Side-chain replacements in a nanobody against YoeB

The target was the putative mRNA interferase YoeB from Ignavibacteria.

Target sequence: MWSNESLRQIKNIKKNQPDEQKYLQKIAALIEDIQKSPFKGLGKPEPLKHKYEGCWSRRINIQDRLIYKVEKKEIQIISILGHYN

Starting nanobody, numbered sequentially: EVQLVESGGGLVQPGGSLRLSCAASGSISHINAMAWYRQAPGKGRELVAGINFLDLTKYADSVKGRFTISRDNAKNTLYLQMNSLRPEDTAVYYCAFSGNRIRFGSPPDYWGQGTLVTVSS

The predicted pose of the binder on its target:
């Protein structure tokens, strides 16, 4: 499930530039990979601490990360940290 | 609740074309993905093509280059253009939508009743 914050972040990314399209494609690929294997795979999955305790990250690029939480039956997209936060 | 109604199925000769439509009625706050699945007799249901709310598409290898998924945001309508049809494309075709939930295994939340496509030599 996309959080309200993560939906705002993703919907605000313009889709008419090649770099924005590649960025969105990377995010979609990470989410698909998380659905197959939530704790290993693409983007160097890492557990987070403190503010994001109980959450994980996957790297979108060198600066930006997709923050997600694994629930019993679903994945929650919490936030995108970096360039778009 | 969302209700999905497929149309456009029928009988076609090999090499022919069909265009499937799926109209969504009702309301949900967010549709994450839309897809076409198919099920041939005696087989499991398989993904044919998908498109998400970012307009990123994916296709089964068996239909790449022949089928095109598209959508009309204003009408909440999903399309599948099927060209160069083959007998092995014979199946019931299902429209499926995923709401805001991102589940393991990626099962769609809403399904249509299906429309039969028969490709007969």
């Amino acid at each position: 499930m996309w959080s309200n914050e993560s939906l705002r972040q993703i919907k605000n990314i313009k889709k008419n530039q090649p770099d924005e399209q590649k960025y969105l494609q990377k995010i979609a690929a990470l989410i698909e990979d998380i659905q197959k294997s939530p704790f290993k795979g693409l983007g160097k999955p890492e557990p987070l601490k403190h503010k994001y305790e109980g959450c994980w990250s996957r790297r979108i690029n060198i600066q930006d990360r997709l923050i997600y939480k694994v629930e019993k039956k679903e994945i929650q997209i919490i936030s995108i940290l970096g360039h778009y936060n | 609740e969302v209700q999905l109604v497929e149309s456009g199925g029928g009988l076609v000769q090999p090499g022919g074309s069909l265009r499937l439509s799926c109209a969504a009625s009702g309301s949900i706050s967010h549709i994450n993905a839309m897809a076409w699945y198919r099920q041939a007799p005696g087989k499991g249901r398989e993904l044919v093509a998908g498109i998400n709310f970012l307009d990123l598409t994916k296709y089964a290898d068996s239909v790449k280059g022949r089928f095109t998924i598209s959508r009309d945001n204003a009408k909440n309508t999903l399309y599948l253009q099927m060209n160069s049809l083959r007998p092995e494309d014979t199946a019931v075709y299902y429209c499926a939508f995923s709401g805001n939930r991102i589940r393991f295994g990626s099962p769609p939340d809403y399904w249509g009743q299906g429309t039969l496509v028969t490709v007969s030599s």

All structures were computed rather than measured, so read every effect on binding as a prediction.

1. The first mutant changed the binder's asparagine 100 to threonine and arginine 103 to tryptophan, both in CDR3. Asn100 had touched target Met1 and hydrogen-bonded to the backbone of target Trp2, while Arg103's backbone bonded to target Gln35. The pair greatly underperformed the starting design in silico. No reliable pose emerged, and neither replacement could be blamed individually.

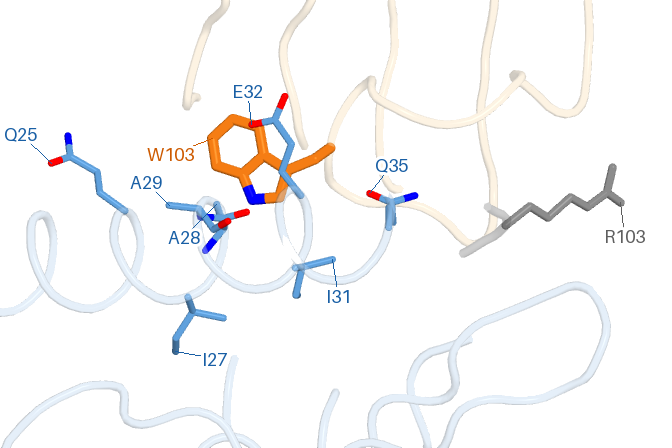
Arginine 103 to tryptophan near target Glu32 and Gln35, with the old side chain gray, the new one orange and target residues blue. Throughout, dashed lines are the polar contacts of just the one model drawn; the discussion ignores those that don't recur across predictions.

2. Serine 106 to tyrosine altered a CDR3 residue with no consistent target contact. Predicted binding was essentially unchanged, and serine stayed. Tyr106 lay against target Glu32, Gln35 and Lys36 and hydrogen-bonded to Glu32's backbone, but binder Phe104 lost target Val70, possibly offsetting the gain.

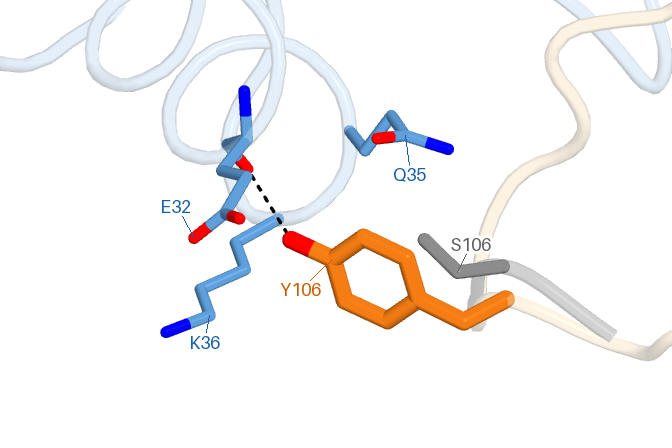
Serine 106 to tyrosine beside target Glu32, Gln35 and Lys36.

3. In CDR2, phenylalanine 53 to aspartate replaced a ring that rested on target Trp2, Ile10 and Lys11. This was predicted to weaken binding sharply. The complex had no dependable pose, probably because a small, charged carboxylate suited this largely nonpolar patch poorly.

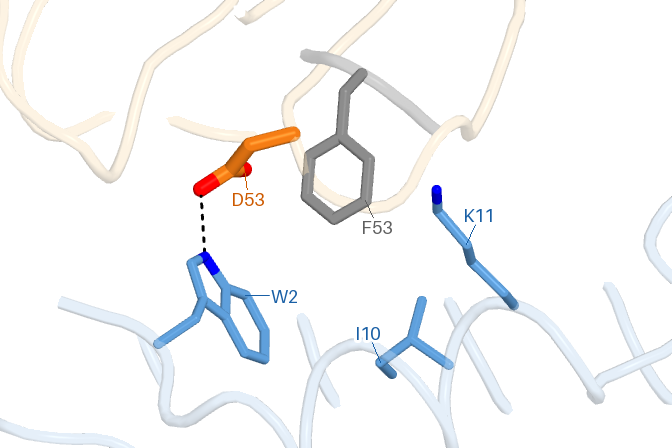
Phenylalanine 53 to aspartate with target Trp2, Ile10 and Lys11.

4. This mutant combined phenylalanine 53 to tryptophan, asparagine 100 to phenylalanine and serine 106 to glycine. On the target, Phe53 had met Trp2, Ile10 and Lys11, Asn100 had met Met1 and Trp2, and Ser106 had no regular partner. It underperformed badly in silico. No convincing placement was found; the larger rings may have crowded the area around target Trp2.

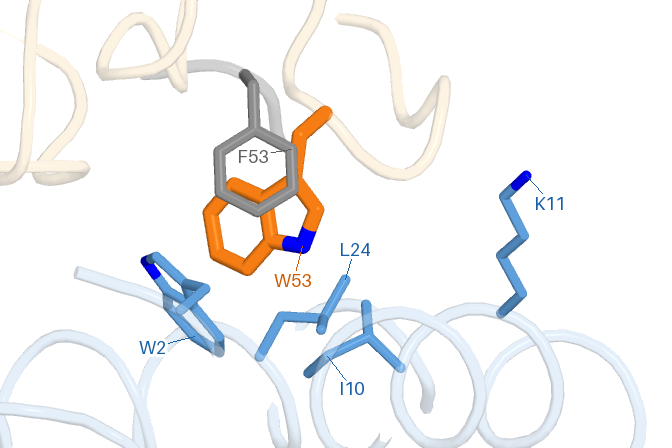
Phenylalanine 53 to tryptophan among target Trp2, Ile10, Lys11 and Leu24.

5. Leucine 54 to arginine and leucine 56 to phenylalanine in CDR2 accompanied phenylalanine 104 to leucine in CDR3. Leu54 had touched target Ile10 and Leu24, Leu56 target Gln25, and Phe104 a target patch including Pro38, Val70 and Ile75. Much weaker binding was predicted. The pose was unresolved, and a charge at nonpolar position 54 was only one possible cause.

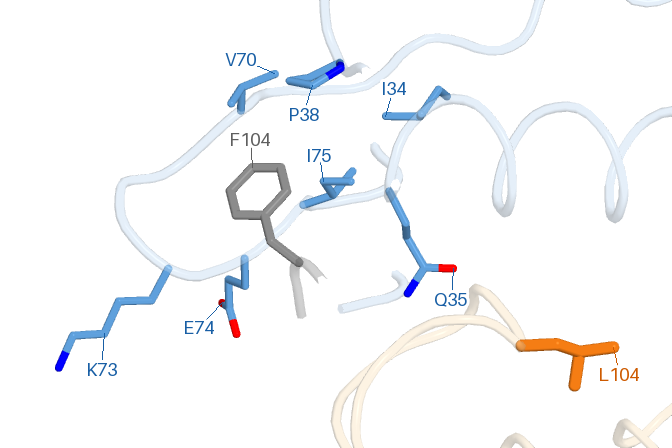
Phenylalanine 104 to leucine near target Pro38, Val70 and Ile75.

6. Leucine 54 to valine shortened the side chain lying against target Ile10 and Leu24. The mutant outperformed the starting design in silico and became the running best. Val54 contacted target Leu24 and Gln25, binder Phe53 traded target Ile10 for Ala28, and binder Asn100 gained packing and a backbone-to-backbone hydrogen bond with target Trp2. The shorter residue apparently let both loops settle differently.

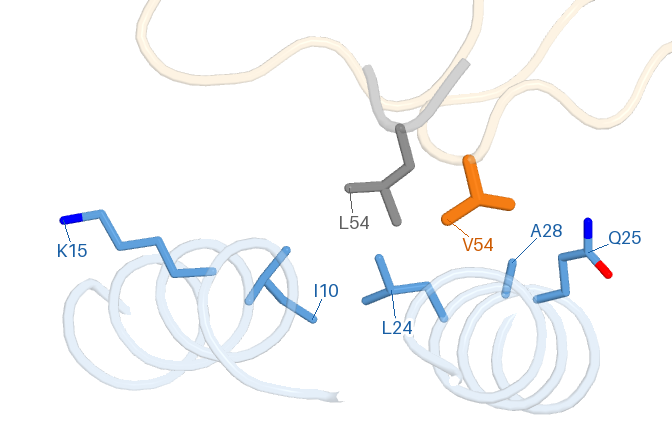
Leucine 54 to valine with target Ile10, Leu24, Gln25 and Ala28.

7. Arginine 103 to tryptophan, phenylalanine 104 to leucine and serine 106 to glycine came together in CDR3. Arg103's backbone and, by now, Ser106 hydrogen-bonded to target Gln35, while Phe104 covered target Gln35, Pro38 and Lys73 through Ile75. The combination was predicted to weaken binding greatly. It gave no trustworthy pose from which to read a cause.

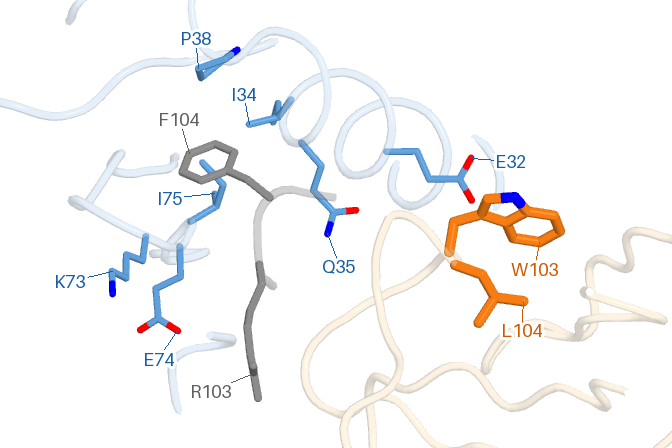
Arginine 103 to tryptophan and phenylalanine 104 to leucine near target Gln35, Pro38 and Glu74.

8. Alanine 33 to arginine in CDR1 joined arginine 103 to tryptophan and phenylalanine 104 to leucine. Ala33 had no lasting target contact, Arg103's backbone bonded to target Gln35, and Phe104 occupied the patch around target Pro38. This set outperformed the running best in silico and was carried forward. Trp103 kept the backbone bond and leaned on target Glu74, while binder Leu104 and Gly105 formed backbone-to-backbone hydrogen bonds with target Lys73 and Gln35, respectively. Closer backbone pairing may have helped, although Arg33 itself found no steady partner.

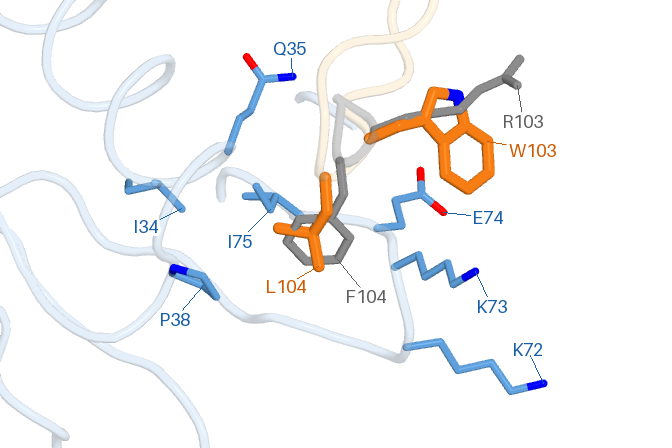
Arginine 103 to tryptophan and phenylalanine 104 to leucine beside target Gln35, Lys73 and Glu74.

9. Tryptophan 103 to serine removed the ring resting on target Glu74. The mutant underperformed in silico. Ser103 retained the backbone bond to target Gln35, and binder Val54 gained one to target Gln21, but Asn100 lost its backbone pairing with target Trp2. Serine was probably too small to replace the ring's packing.

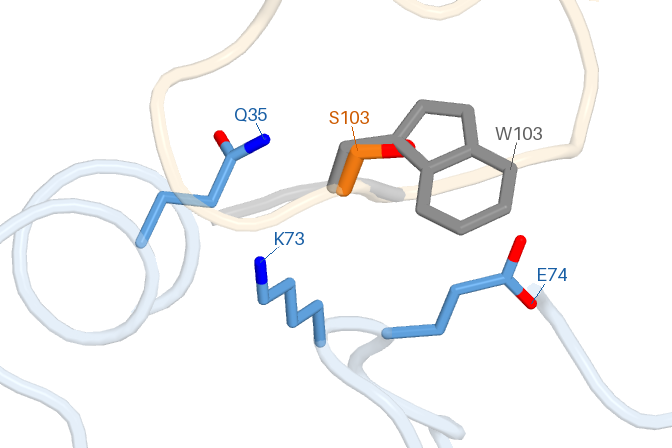
Tryptophan 103 to serine with target Gln35, Lys73 and Glu74.

10. In CDR1, asparagine 32 to serine changed a hydrogen-bond partner of target Trp2. Binding was predicted to weaken. Ser32 made no persistent contact, presumably because its shorter side chain could not reach.

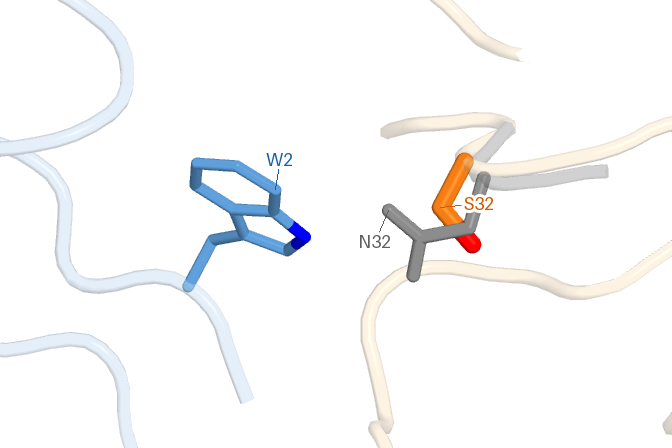
Asparagine 32 to serine beside target Trp2.

11. Next came phenylalanine 53 to proline, valine 54 to isoleucine and serine 106 to arginine. On the target, Phe53 had touched Trp2 and Ala28, Val54 had touched Leu24 and Gln25, and Ser106 had bonded to Gln35. In silico, the mutant underperformed by a wide margin. It could not be placed reliably. Proline may have distorted CDR2, though its effect was not isolated.

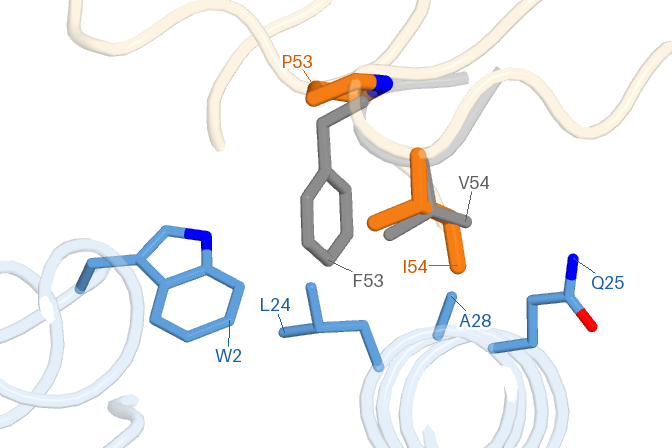
Phenylalanine 53 to proline and valine 54 to isoleucine near target Trp2, Leu24, Gln25 and Ala28.

12. Isoleucine 102 to leucine was paired with leucine 104 to glutamine. In CDR3, Ile102 had nestled among target Met1, Trp2, Ile31, Gln35, Ile75 and Ile77, pairing backbones with Ile75, while Leu104 covered the neighboring target Pro38 patch. The pair was predicted to weaken binding severely. The binder shifted: Leu102 took over roughly the former site of Leu104, and Gln104 had no stable contact. This suggested that the original nonpolar pair held the loop in register.

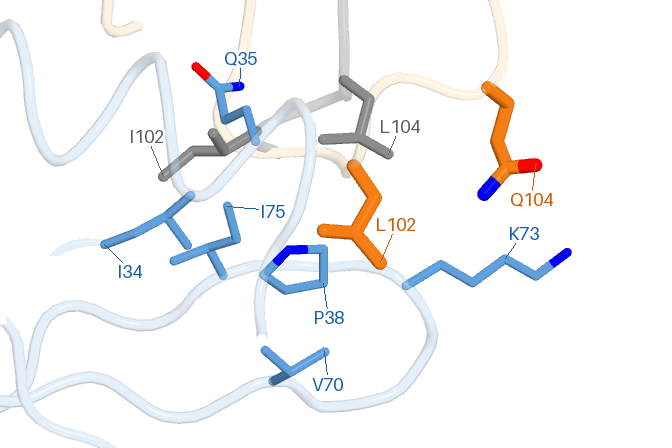
Isoleucine 102 to leucine and leucine 104 to glutamine with target Gln35, Pro38, Lys73 and Ile75.

13. Leucine 104 to glycine removed the side chain touching target Gln35, Pro38, Lys73 and Ile75. This mutant fell far behind the running best in silico. No credible pose remained, probably because glycine left the patch uncovered and loosened the loop.

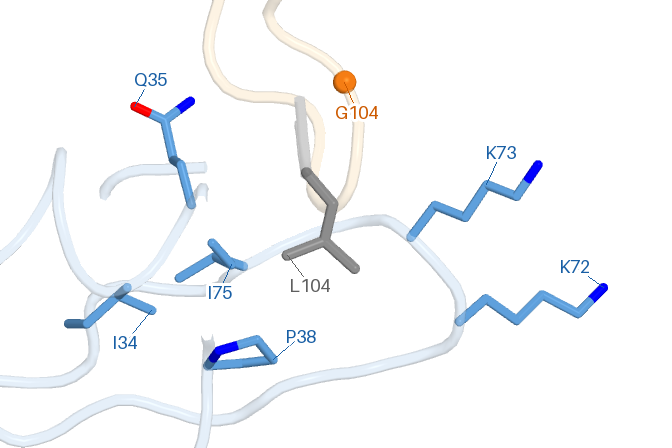
Leucine 104 to glycine near target Pro38, Lys73 and Ile75.

14. Valine 54 to leucine restored the starting residue where valine touched target Leu24 and Gln25. A large loss of binding was predicted. Leu54 reached target Ile10 instead, while binder His30 lost target Leu7, Phe53 lost target Ala28, and Asn100 lost its backbone pairing with target Trp2. The longer side chain seemed to disturb all three loops.

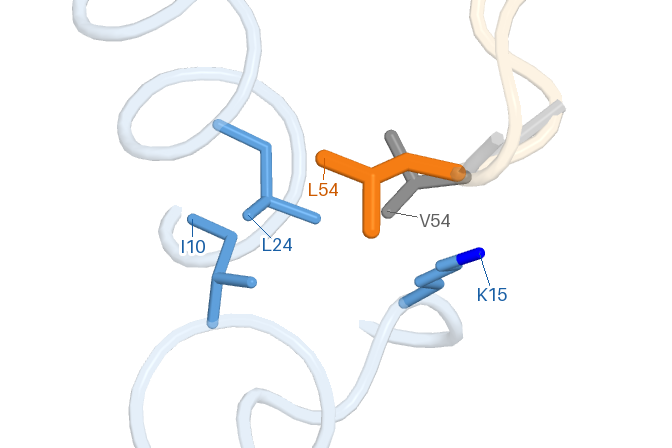
Valine 54 to leucine with target Ile10, Lys15 and Leu24.

15. Tryptophan 103 to asparagine exchanged the ring against target Glu74 for a small amide. It underperformed heavily in silico. Asn103 kept only the backbone bond to target Gln35, again pointing to lost packing, though the contacts did not explain why it fared worse than serine.

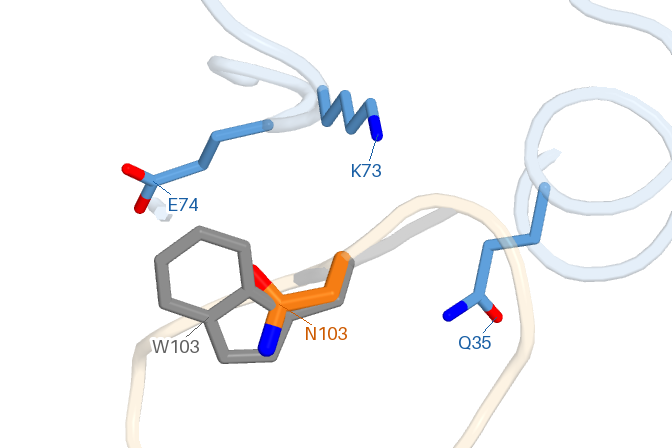
Tryptophan 103 to asparagine beside target Gln35, Lys73 and Glu74.

16. Serine 106 to glycine changed a residue that hydrogen-bonded to target Gln35. The replacement was predicted to strengthen binding and was kept. Gly106 only grazed Gln35, so the benefit may have come from backbone freedom. This design differed from mutant 7 solely by Arg33, implying that the arginine mattered in a way the contacts did not reveal.

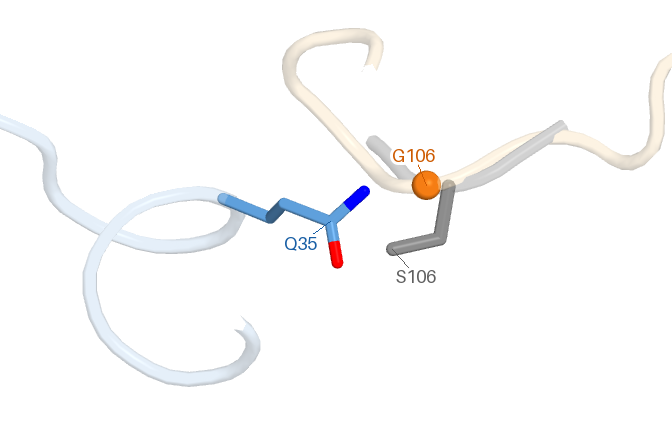
Serine 106 to glycine next to target Gln35.

17. Glycine 105 to leucine added a side chain where CDR3 paired backbones with target Gln35. The mutant underperformed the running best in silico. Leu105 lost that bond and gained no steady contact, perhaps because the pairing required a conformation easier for glycine.

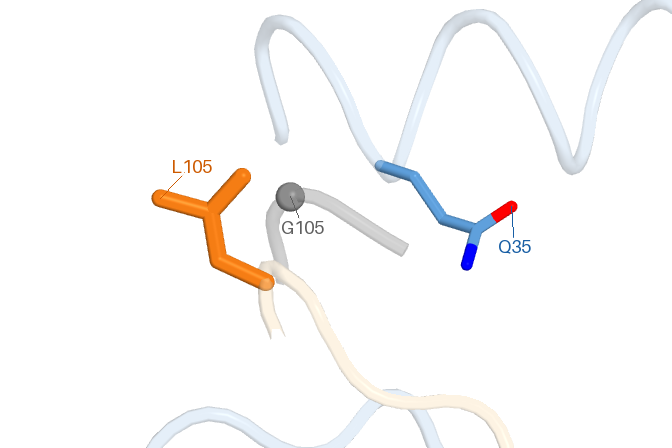
Glycine 105 to leucine next to target Gln35.

18. Histidine 30 to aspartate in CDR1 came with valine 54 to threonine. His30 had rested on target Trp2 and Leu7, and Val54 on target Leu24 and Gln25. Together they were predicted to strengthen binding, and both were kept. Thr54, similar in shape to valine, preserved that packing and added a backbone hydrogen bond to target Gln21. Asp30 merely brushed target Lys11 and Lys14, while binder Ile31 gained target Trp2 and Leu7, and binder Asn32 lost its bond to Trp2. Charge attraction, repacking or the new bond could have helped, but neither replacement was tested alone.

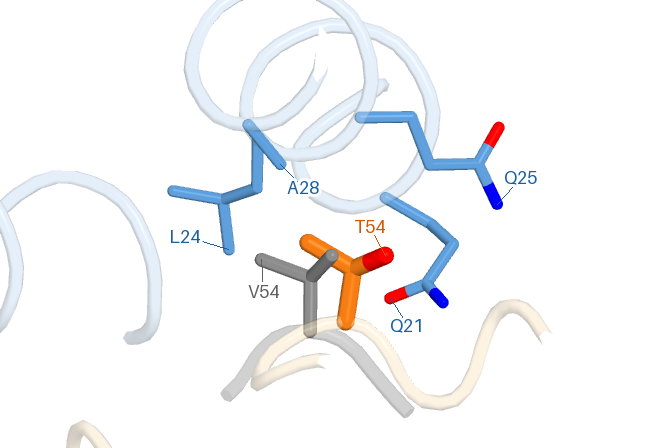
Valine 54 to threonine among target Gln21, Leu24, Gln25 and Ala28.

Mutant 18 was the best overall and far outperformed the starting design in silico, with a confidently modeled interface. It carried the new residues Asp30, Arg33, Thr54, Trp103, Leu104 and Gly106.

Final sequence: EVQLVESGGGLVQPGGSLRLSCAASGSISDINRMAWYRQAPGKGRELVAGINFTDLTKYADSVKGRFTISRDNAKNTLYLQMNSLRPEDTAVYYCAFSGNRIWLGGPPDYWGQGTLVTVSS

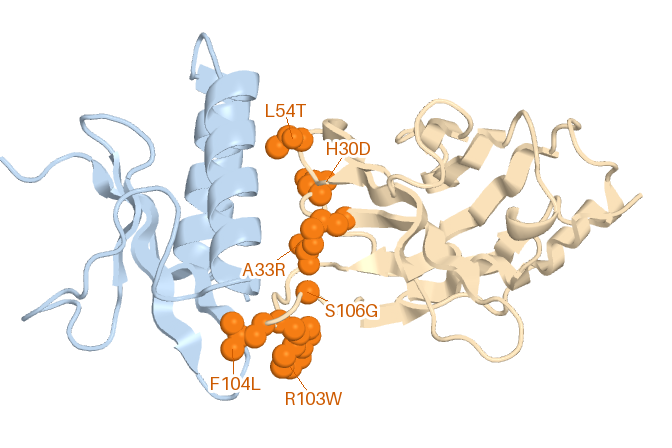
The whole final complex, with the target pale blue, the binder pale orange and side chains that differ from the start as orange spheres.

The predictions favored a CDR3 that paired its backbone with target Trp2, Ile75, Lys73 and Gln35 through binder Asn100, Ile102, Leu104 and Gly105, respectively. They preferred nonpolar side chains at 102 and 104, a large ring at 103, and glycine at 105 and 106, with Arg101 forming a salt bridge to target Glu74. Elsewhere on the binder, they favored phenylalanine at 53 against target Trp2, a compact, beta-branched residue at 54, and Arg33 alongside the altered CDR3. The changes to avoid, by the same predictions, were aspartate at 53, leucine at 54 or 105, small polar residues at 103, removing the side chain at 104, and shortening Asn32 while it bonded to target Trp2.